Side-chain choices in a minibinder against a RelE/ParE family toxin

The surface covered by the binder was a patch of largely hydrophobic strands, bordered by charged side chains, loops and helical segments. It belonged to a RelE/ParE family toxin from a type II toxin-antitoxin system of Actinomycetes. All structures and changes in binding described here were computed, and none was measured.

Target sequence: MTDAWTWEYNPDAEHVIAGFPPTVILEVERLADQLAILGRDAVHAGRGPLHGGGLRTLDLYGGRGFLNFIVAEHLRLVLIVRVTWMD

Starting binder, 93 residues: DEELLERLKELLKLSGKLSAKDLAKGVKEVFYEVFEDEELSKFLDISTKEEIDDFVDDIFDFFKDNGDKIPNERAVGFFLRLYERILEAAENS

Predicted complex (target, then binder):
């Protein structure tokens, strides 16, 4: 209850993933679930500042797209701020 | 805290009219007050005002550099939503 990590689209799903194919959305949400499971360790996930934190990036589909996220550690929250997908 | 929320909402309304520099300054000033607030600052990951400056600038640069159609609106919206989560966390603690 009190220590669970969650994720959300920031500012909302409409700004971040509206209009993307359902398969891309499912992959983004699978990765976001994995980031929430990592909890505090998500500050080191993907690419970003070497010491952790900051704006971070996970590749989608071997580099054909990107997921950008920020870990708000004191909120126990992973913020998905942008998805880029190239056909 | 309600005043800070309204300031961010006003900046969002102005995101099409003000420069990124002016919008970022407004956002920084809000988060300086968050940083100084005993209850709200518990939910920031930031230890100094310089880190606030860097973080705000990084977010504005990110949306600008990544080809967003409305980068100023996206950046201000990010901080507005972040503040909403901070406020909710403080109210529930």
């Amino acid at each position: 209850m009190t220590d669970a990590w969650t994720w959300e689209y920031n500012p909302d799903a409409e700004h971040v993933i509206a209009g993307f194919p359902p398969t891309v959305i499912l992959e983004v949400e699978r990765l976001a679930d994995q980031l929430a499971i990592l909890g505090r360790d998500a500050v080191h996930a993907g690419r970003g500042p070497l010491h952790g934190g900051g704006l971070r990036t996970l590749d989608l589909y071997g580099g054909r797209g990107f997921l950008n996220f920020i870990v708000a550690e004191h909120l126990r929250l992973v913020l998905i701020v942008r998805v880029t997908w190239m056909d | 805290d309600e005043e800070l929320l309204e300031r961010l909402k006003e900046l969002l309304k102005l995101s099409g009219k003000l420069s990124a520099k002016d919008l970022a300054k407004g956002v920084k000033e809000v988060f300086y007050e968050v940083f100084e607030d005993e209850e709200l600052s518990k939910f920031l990951d930031i230890s100094t005002k310089e880190e606030i400056d860097d973080f705000v600038d990084d977010i504005f640069d990110f949306f600008k550099d990544n080809g967003d159609k409305i980068p100023n609106e996206r950046a201000v919206g990010f901080f507005l939503r972040l503040y909403e989560r901070i406020l909710e966390a403080a109210e529930n603690s």

In the starting model, binder F55 and F62 on helix 4 and F78 on helix 5 covered the region around target L55, I70, L79 and V81. Binder loop residues L44 and D45 met target H74, while binder N66 and D68, in another loop, met target R82. Binder helix 5 also brought R74, R81 and R85 to the interface. Each candidate was made from the running best, initially this design, and compared with it.

The mutation L44F was predicted to be harmless, though no improvement, and was not kept. This binder loop residue formed a hydrogen bond to target H74 through its backbone, which phenylalanine could do just as leucine had.

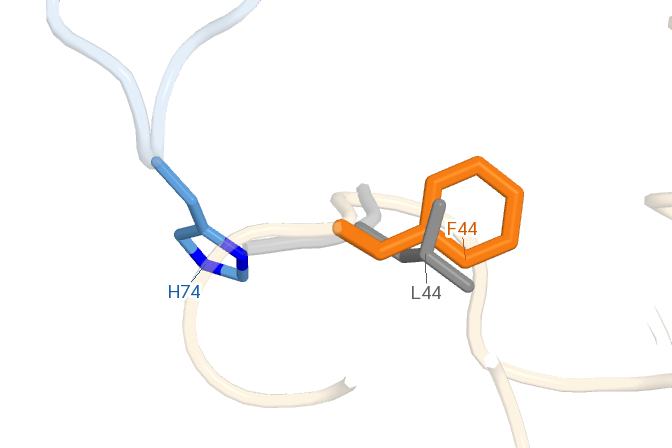
L44F beside target H74, with the old side chain in gray, the new one in orange and the target in blue. Here and below, any dashes link polar atoms that lie close in one sampled model; the text goes by what most predictions agree on, which may be fewer bonds.

L82Y, on binder helix 5, came out about level by the score. The leucine had only grazed target N10, L75 and L79, whereas the larger tyrosine rested against both target leucines. The added contact brought no evident benefit, and the starting design remained the running best.

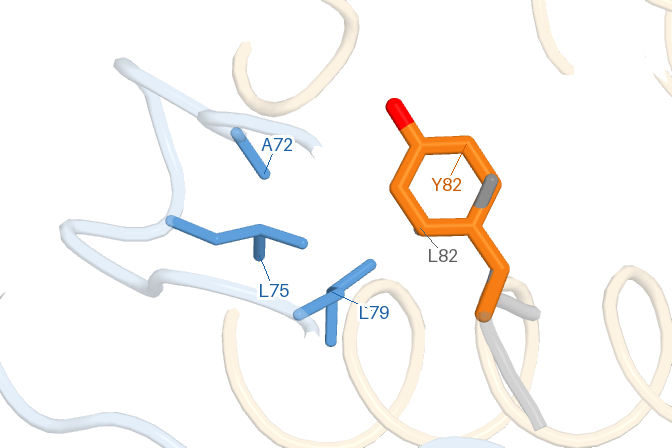
L82Y with target A72, L75 and L79.

The calculation strongly disfavored D45N. The binder aspartate had lain against target A72 and E73, with hydrogen bonds to the backbone of E73 and H74 and to the H74 side chain. Asparagine lost these bonds and merely leaned on H74. A carboxylate is well suited to accepting hydrogen bonds from backbone NH groups at the start of a helix, and a neutral amide of similar size was apparently a poor substitute.

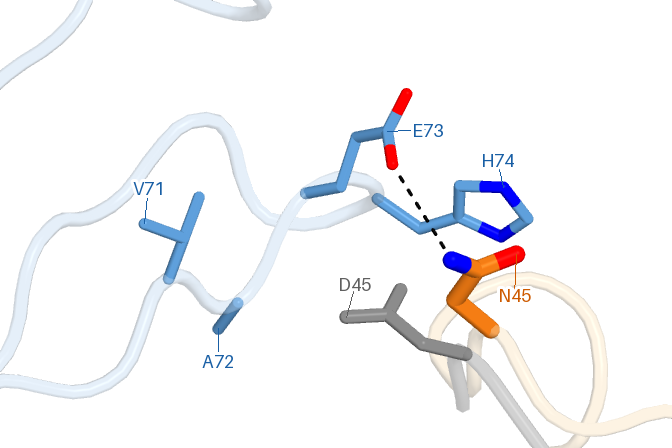
D45N with target V71, A72, E73 and H74.

The L44N candidate was expected to be a much weaker binder. It could not be placed reliably on the target, so its contacts were unknown. Since leucine and phenylalanine both served here, a hydrophobic side chain may have been needed to hold the binder loop in shape for its backbone bond to target H74.

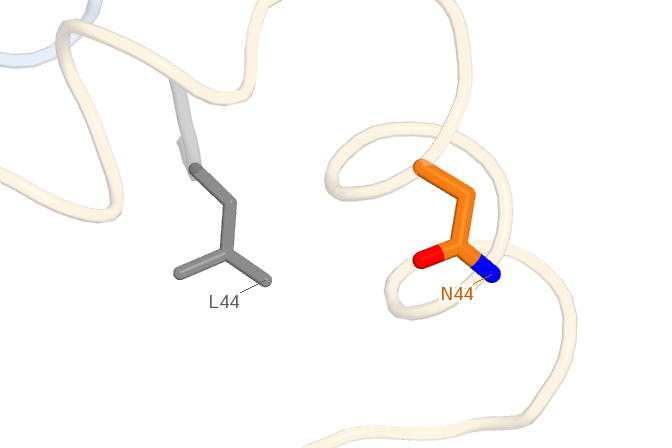
L44N laid onto the earlier design's pose, with no target residue near enough to draw.

R85W proved inferior by the score. On binder helix 5, arginine had formed a salt bridge with target E8 and touched target L77. Tryptophan contacted both and donated a hydrogen bond to E8, but the charge pairing was gone, and binder F55 lost contact with target I70. The bulky ring may have disturbed how the binder sat.

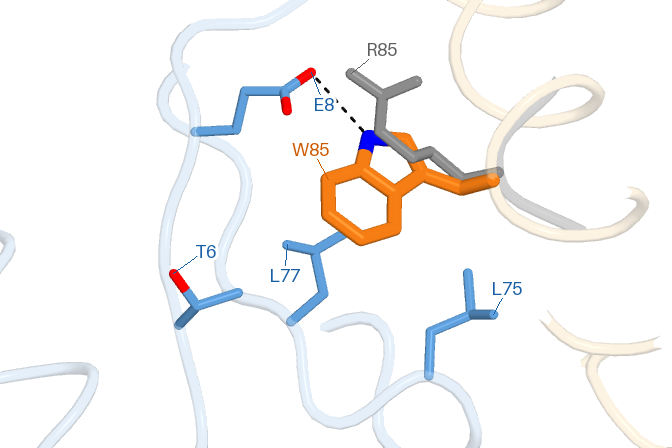
R85W with target T6, E8, L75 and L77.

D68Q was neither favored nor disfavored by the calculation, and was set aside. The binder loop gave up its salt bridge to target R82, which glutamine scarcely reached. Elsewhere, binder F62 gained contact with target V81, and binder R74 no longer lay close to the like charge of R82, changes that may have offset the loss.

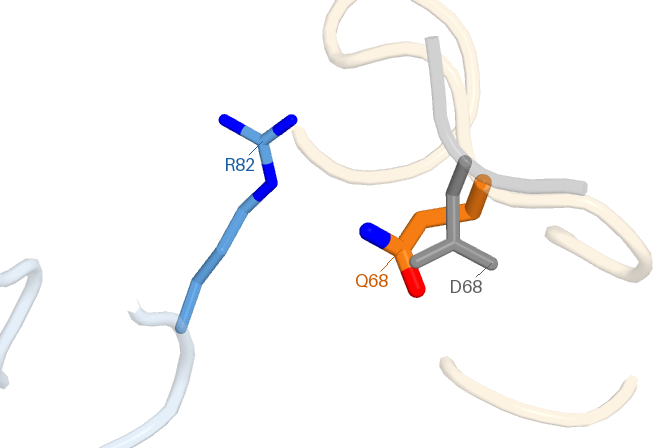
D68Q beside target R82.

With K42E, predicted binding was essentially unchanged, and the running best stayed. Lysine and glutamate alike only brushed target H74, so the charge at this peripheral binder position seemed to matter little.

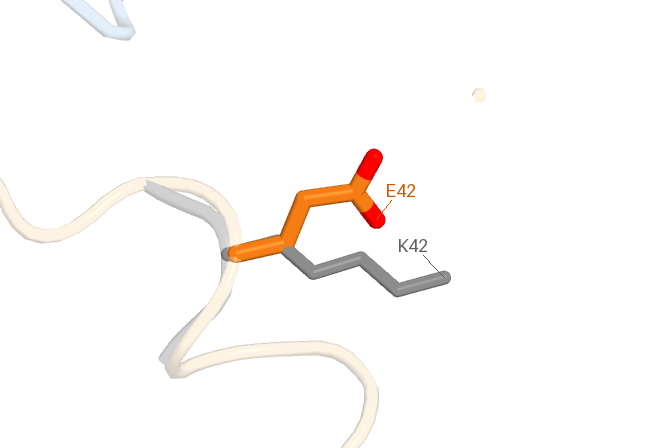
K42E, with no target residue within drawing distance.

D68E was favored by the calculation and became the running best. Glutamate retained the salt bridge to target R82, and binder R74 gained a hydrogen bond to the backbone of target N10. The extra methylene may have let the charges pair more comfortably. Glutamine, of similar length, had brought no gain, suggesting that reach and negative charge were needed together.

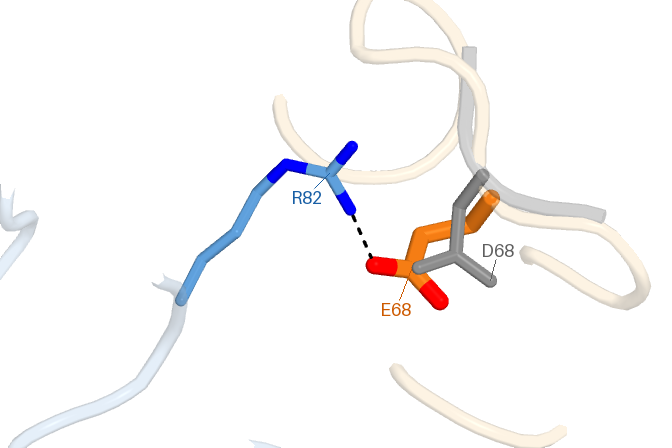
D68E beside target R82.

G77A was predicted to be helpful, making D68E+G77A the running best. Glycine on binder helix 5 had made no lasting contact with the target, whereas the alanine methyl group settled against target P11. Binder R85 also gained packing against target E8. Alanine favors a helix more than glycine does, so it may have both filled a small gap and steadied the backbone.

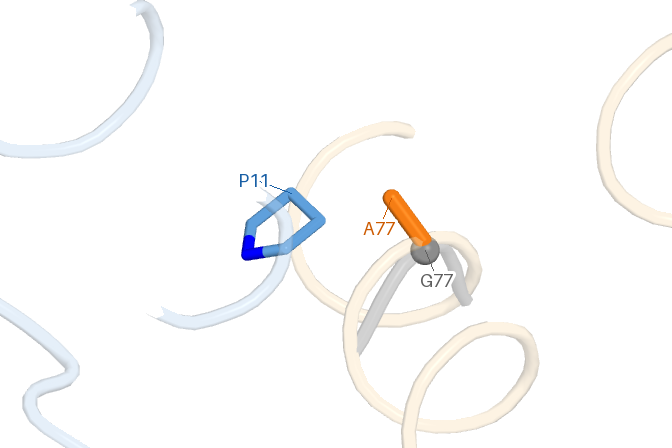
G77A beside target P11.

Against this running best, F62V was inferior by the score. The phenylalanine on binder helix 4 had spanned target L55, N68 and R82, but valine reached only L55. Despite some new contacts elsewhere, binder L44 and R74 lost their hydrogen bonds to target H74 and N10, respectively. The short, branched side chain was probably too small for the site.

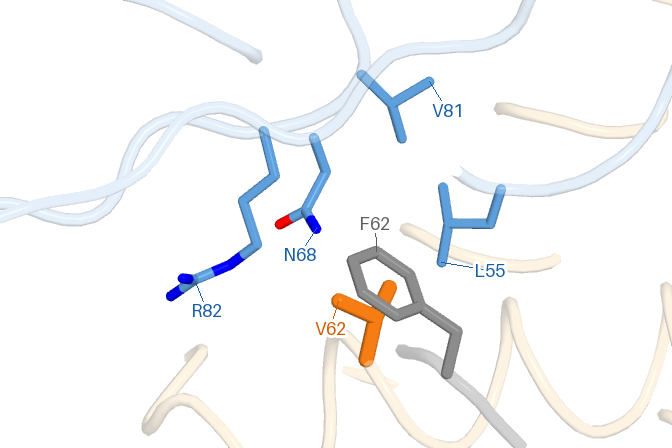
F62V with target L55, N68, V81 and R82.

R74M was predicted to be harmful. The arginine on binder helix 5 had lain against target H15 and donated hydrogen bonds to the backbone of target N10 and V81. Methionine kept the H15 contact and added target P11, but its side chain had no donor. Hydrophobic contact apparently could not replace the polar attachment.

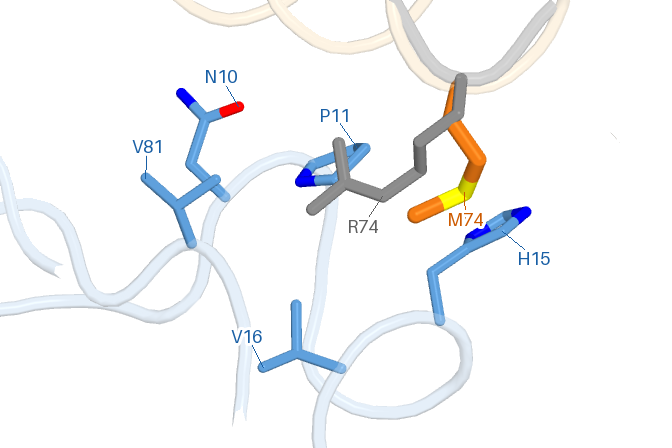
R74M with target N10, P11, H15, V16 and V81.

The calculation was indifferent to N66Q, which was not carried forward. Both binder loop residues rested on target R82 and bonded to it through their backbone, so side-chain length seemed unimportant. Binder R74 lost its bond to target N10 without evident cost, a reason not to credit that bond alone for the gain from D68E.

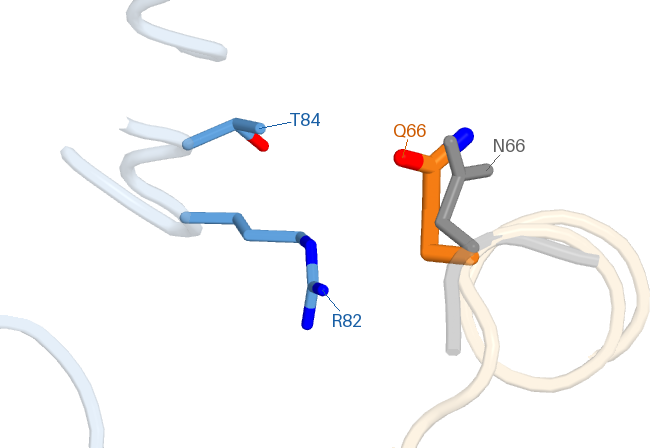
N66Q with target R82 and T84.

I59F was expected to give a weaker binder. Isoleucine on binder helix 4 had touched target L55, and phenylalanine reached target I70 as well. However, binder F55 lost its contact with I70, and binder F78 its contact with target L79. The new ring probably crowded aromatic neighbors that were already well placed.

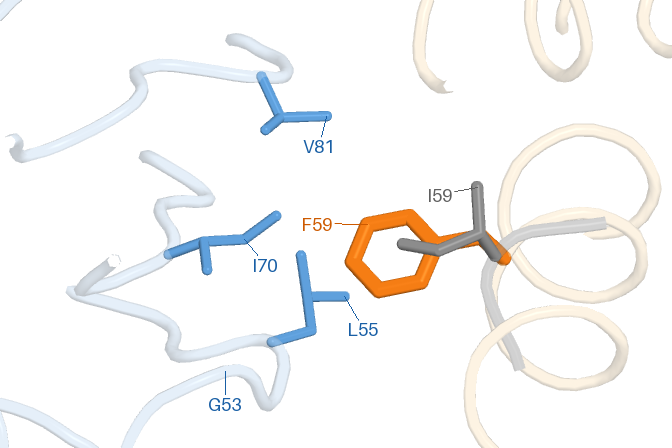
I59F with target G53, L55, I70 and V81.

F62M was disfavored by the calculation. Methionine still reached target L55, N68 and R82 and added a backbone hydrogen bond to R82. Around that arginine, though, binder N66 changed its hydrogen bonding and binder E68 lost its salt bridge. Taken with valine, this suggested that the broad, rigid ring supported the local arrangement better than either a short or a flexible side chain.

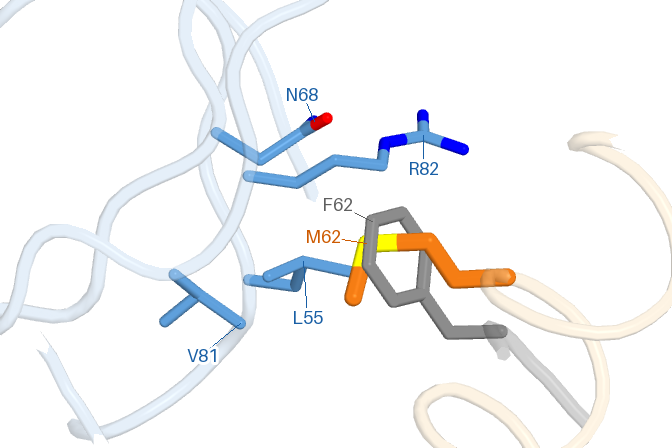
F62M with target L55, N68, V81 and R82.

F78E was predicted to be very harmful, and no dependable bound structure emerged. The phenylalanine on binder helix 5 had sat among target N10, I70, L79 and V81. Glutamate would have removed that packing and put a charge against a mostly hydrophobic surface, where shedding its water was likely to be costly.

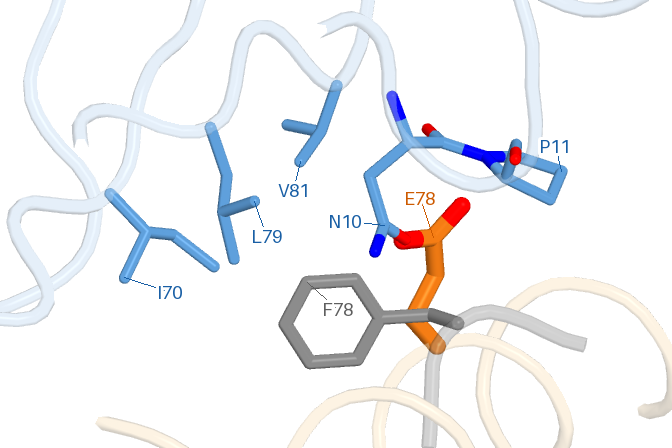
F78E with target N10, P11, I70, L79 and V81.

G67D roughly matched the running best by the score and was not adopted. The binder loop glycine had made only glancing contact with target R82, and aspartate found no steady partner. Binder R74 again lost its bond to target N10. Simply placing another acid near an arginine did not produce a salt bridge.

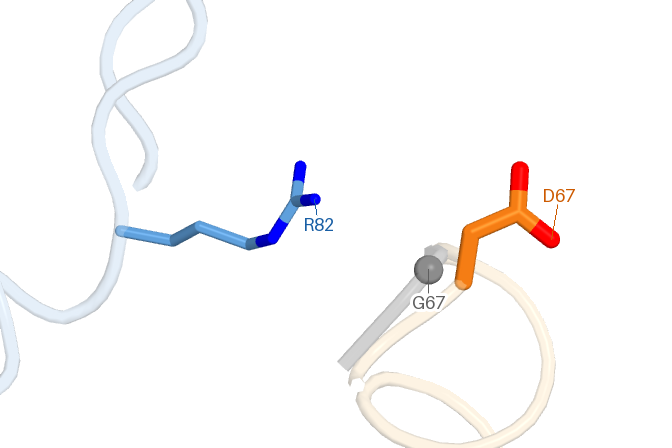
G67D beside target R82.

L87R was predicted to be neutral, leaving the running best in place. Neither side chain at this position on binder helix 5 engaged the target consistently, which probably explained why so large a chemical change was tolerated.

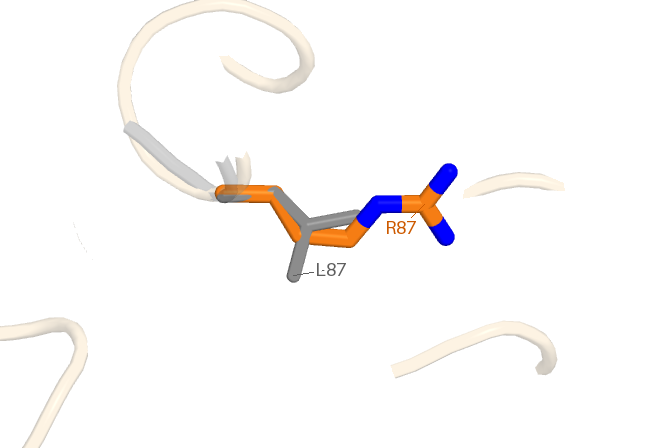
L87R, with no target residue close enough to show.

The R85V candidate was expected to bind about as well as the running best, and did not replace it. Valine gave up the salt bridge to target E8 and the contact with target L77, touching target L75 instead. The salt bridge was therefore replaceable, and the earlier penalty for tryptophan more likely reflected bulk or shape than lost charge alone.

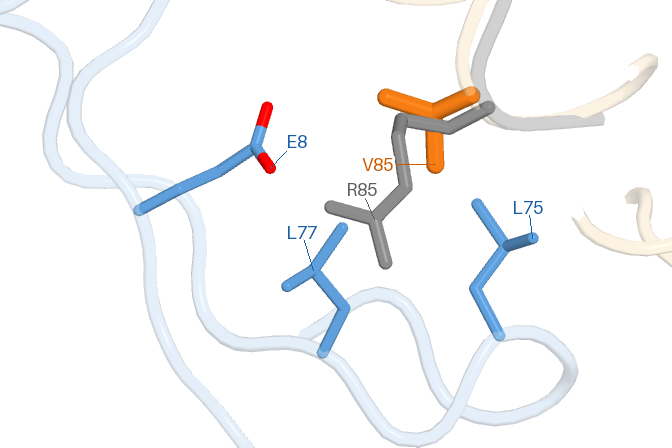
R85V with target E8, L75 and L77.

The best design overall was D68E+G77A, which was far superior to the start by the score and had a confidently modelled interface.

Final sequence: DEELLERLKELLKLSGKLSAKDLAKGVKEVFYEVFEDEELSKFLDISTKEEIDDFVDDIFDFFKDNGEKIPNERAVAFFLRLYERILEAAENS

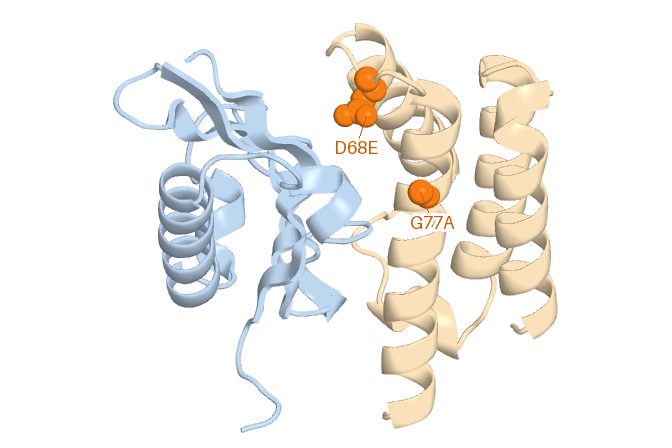
The final complex, with the target in pale blue, the binder in pale orange and the side chains of D68E+G77A as orange spheres.

Against this target, the predictions favored a hydrophobic center with well-placed polar groups around it. In the center, they preferred phenylalanine at binder position 78, over target I70, L79 and V81, and at position 62, across target L55, N68 and R82. Beside these, isoleucine suited position 59, and alanine at 77 supplied a small contact with target P11. Around the edge, they favored aspartate at binder position 45 for the backbone of target E73 and H74, a hydrophobic residue at 44, arginine at 74 to donate hydrogen bonds to the target backbone, and glutamate at 68 to pair with target R82.

Binder positions 42, 66, 67, 82 and 87 tolerated the substitutions tried, and 85 accepted valine. The changes to avoid, according to the predictions, were above all a charge at 78, a neutral amide at 45 and a small polar residue at 44, followed by losing the ring at 62, losing the donor at 74, or adding a bulky aromatic side chain at 59 or 85.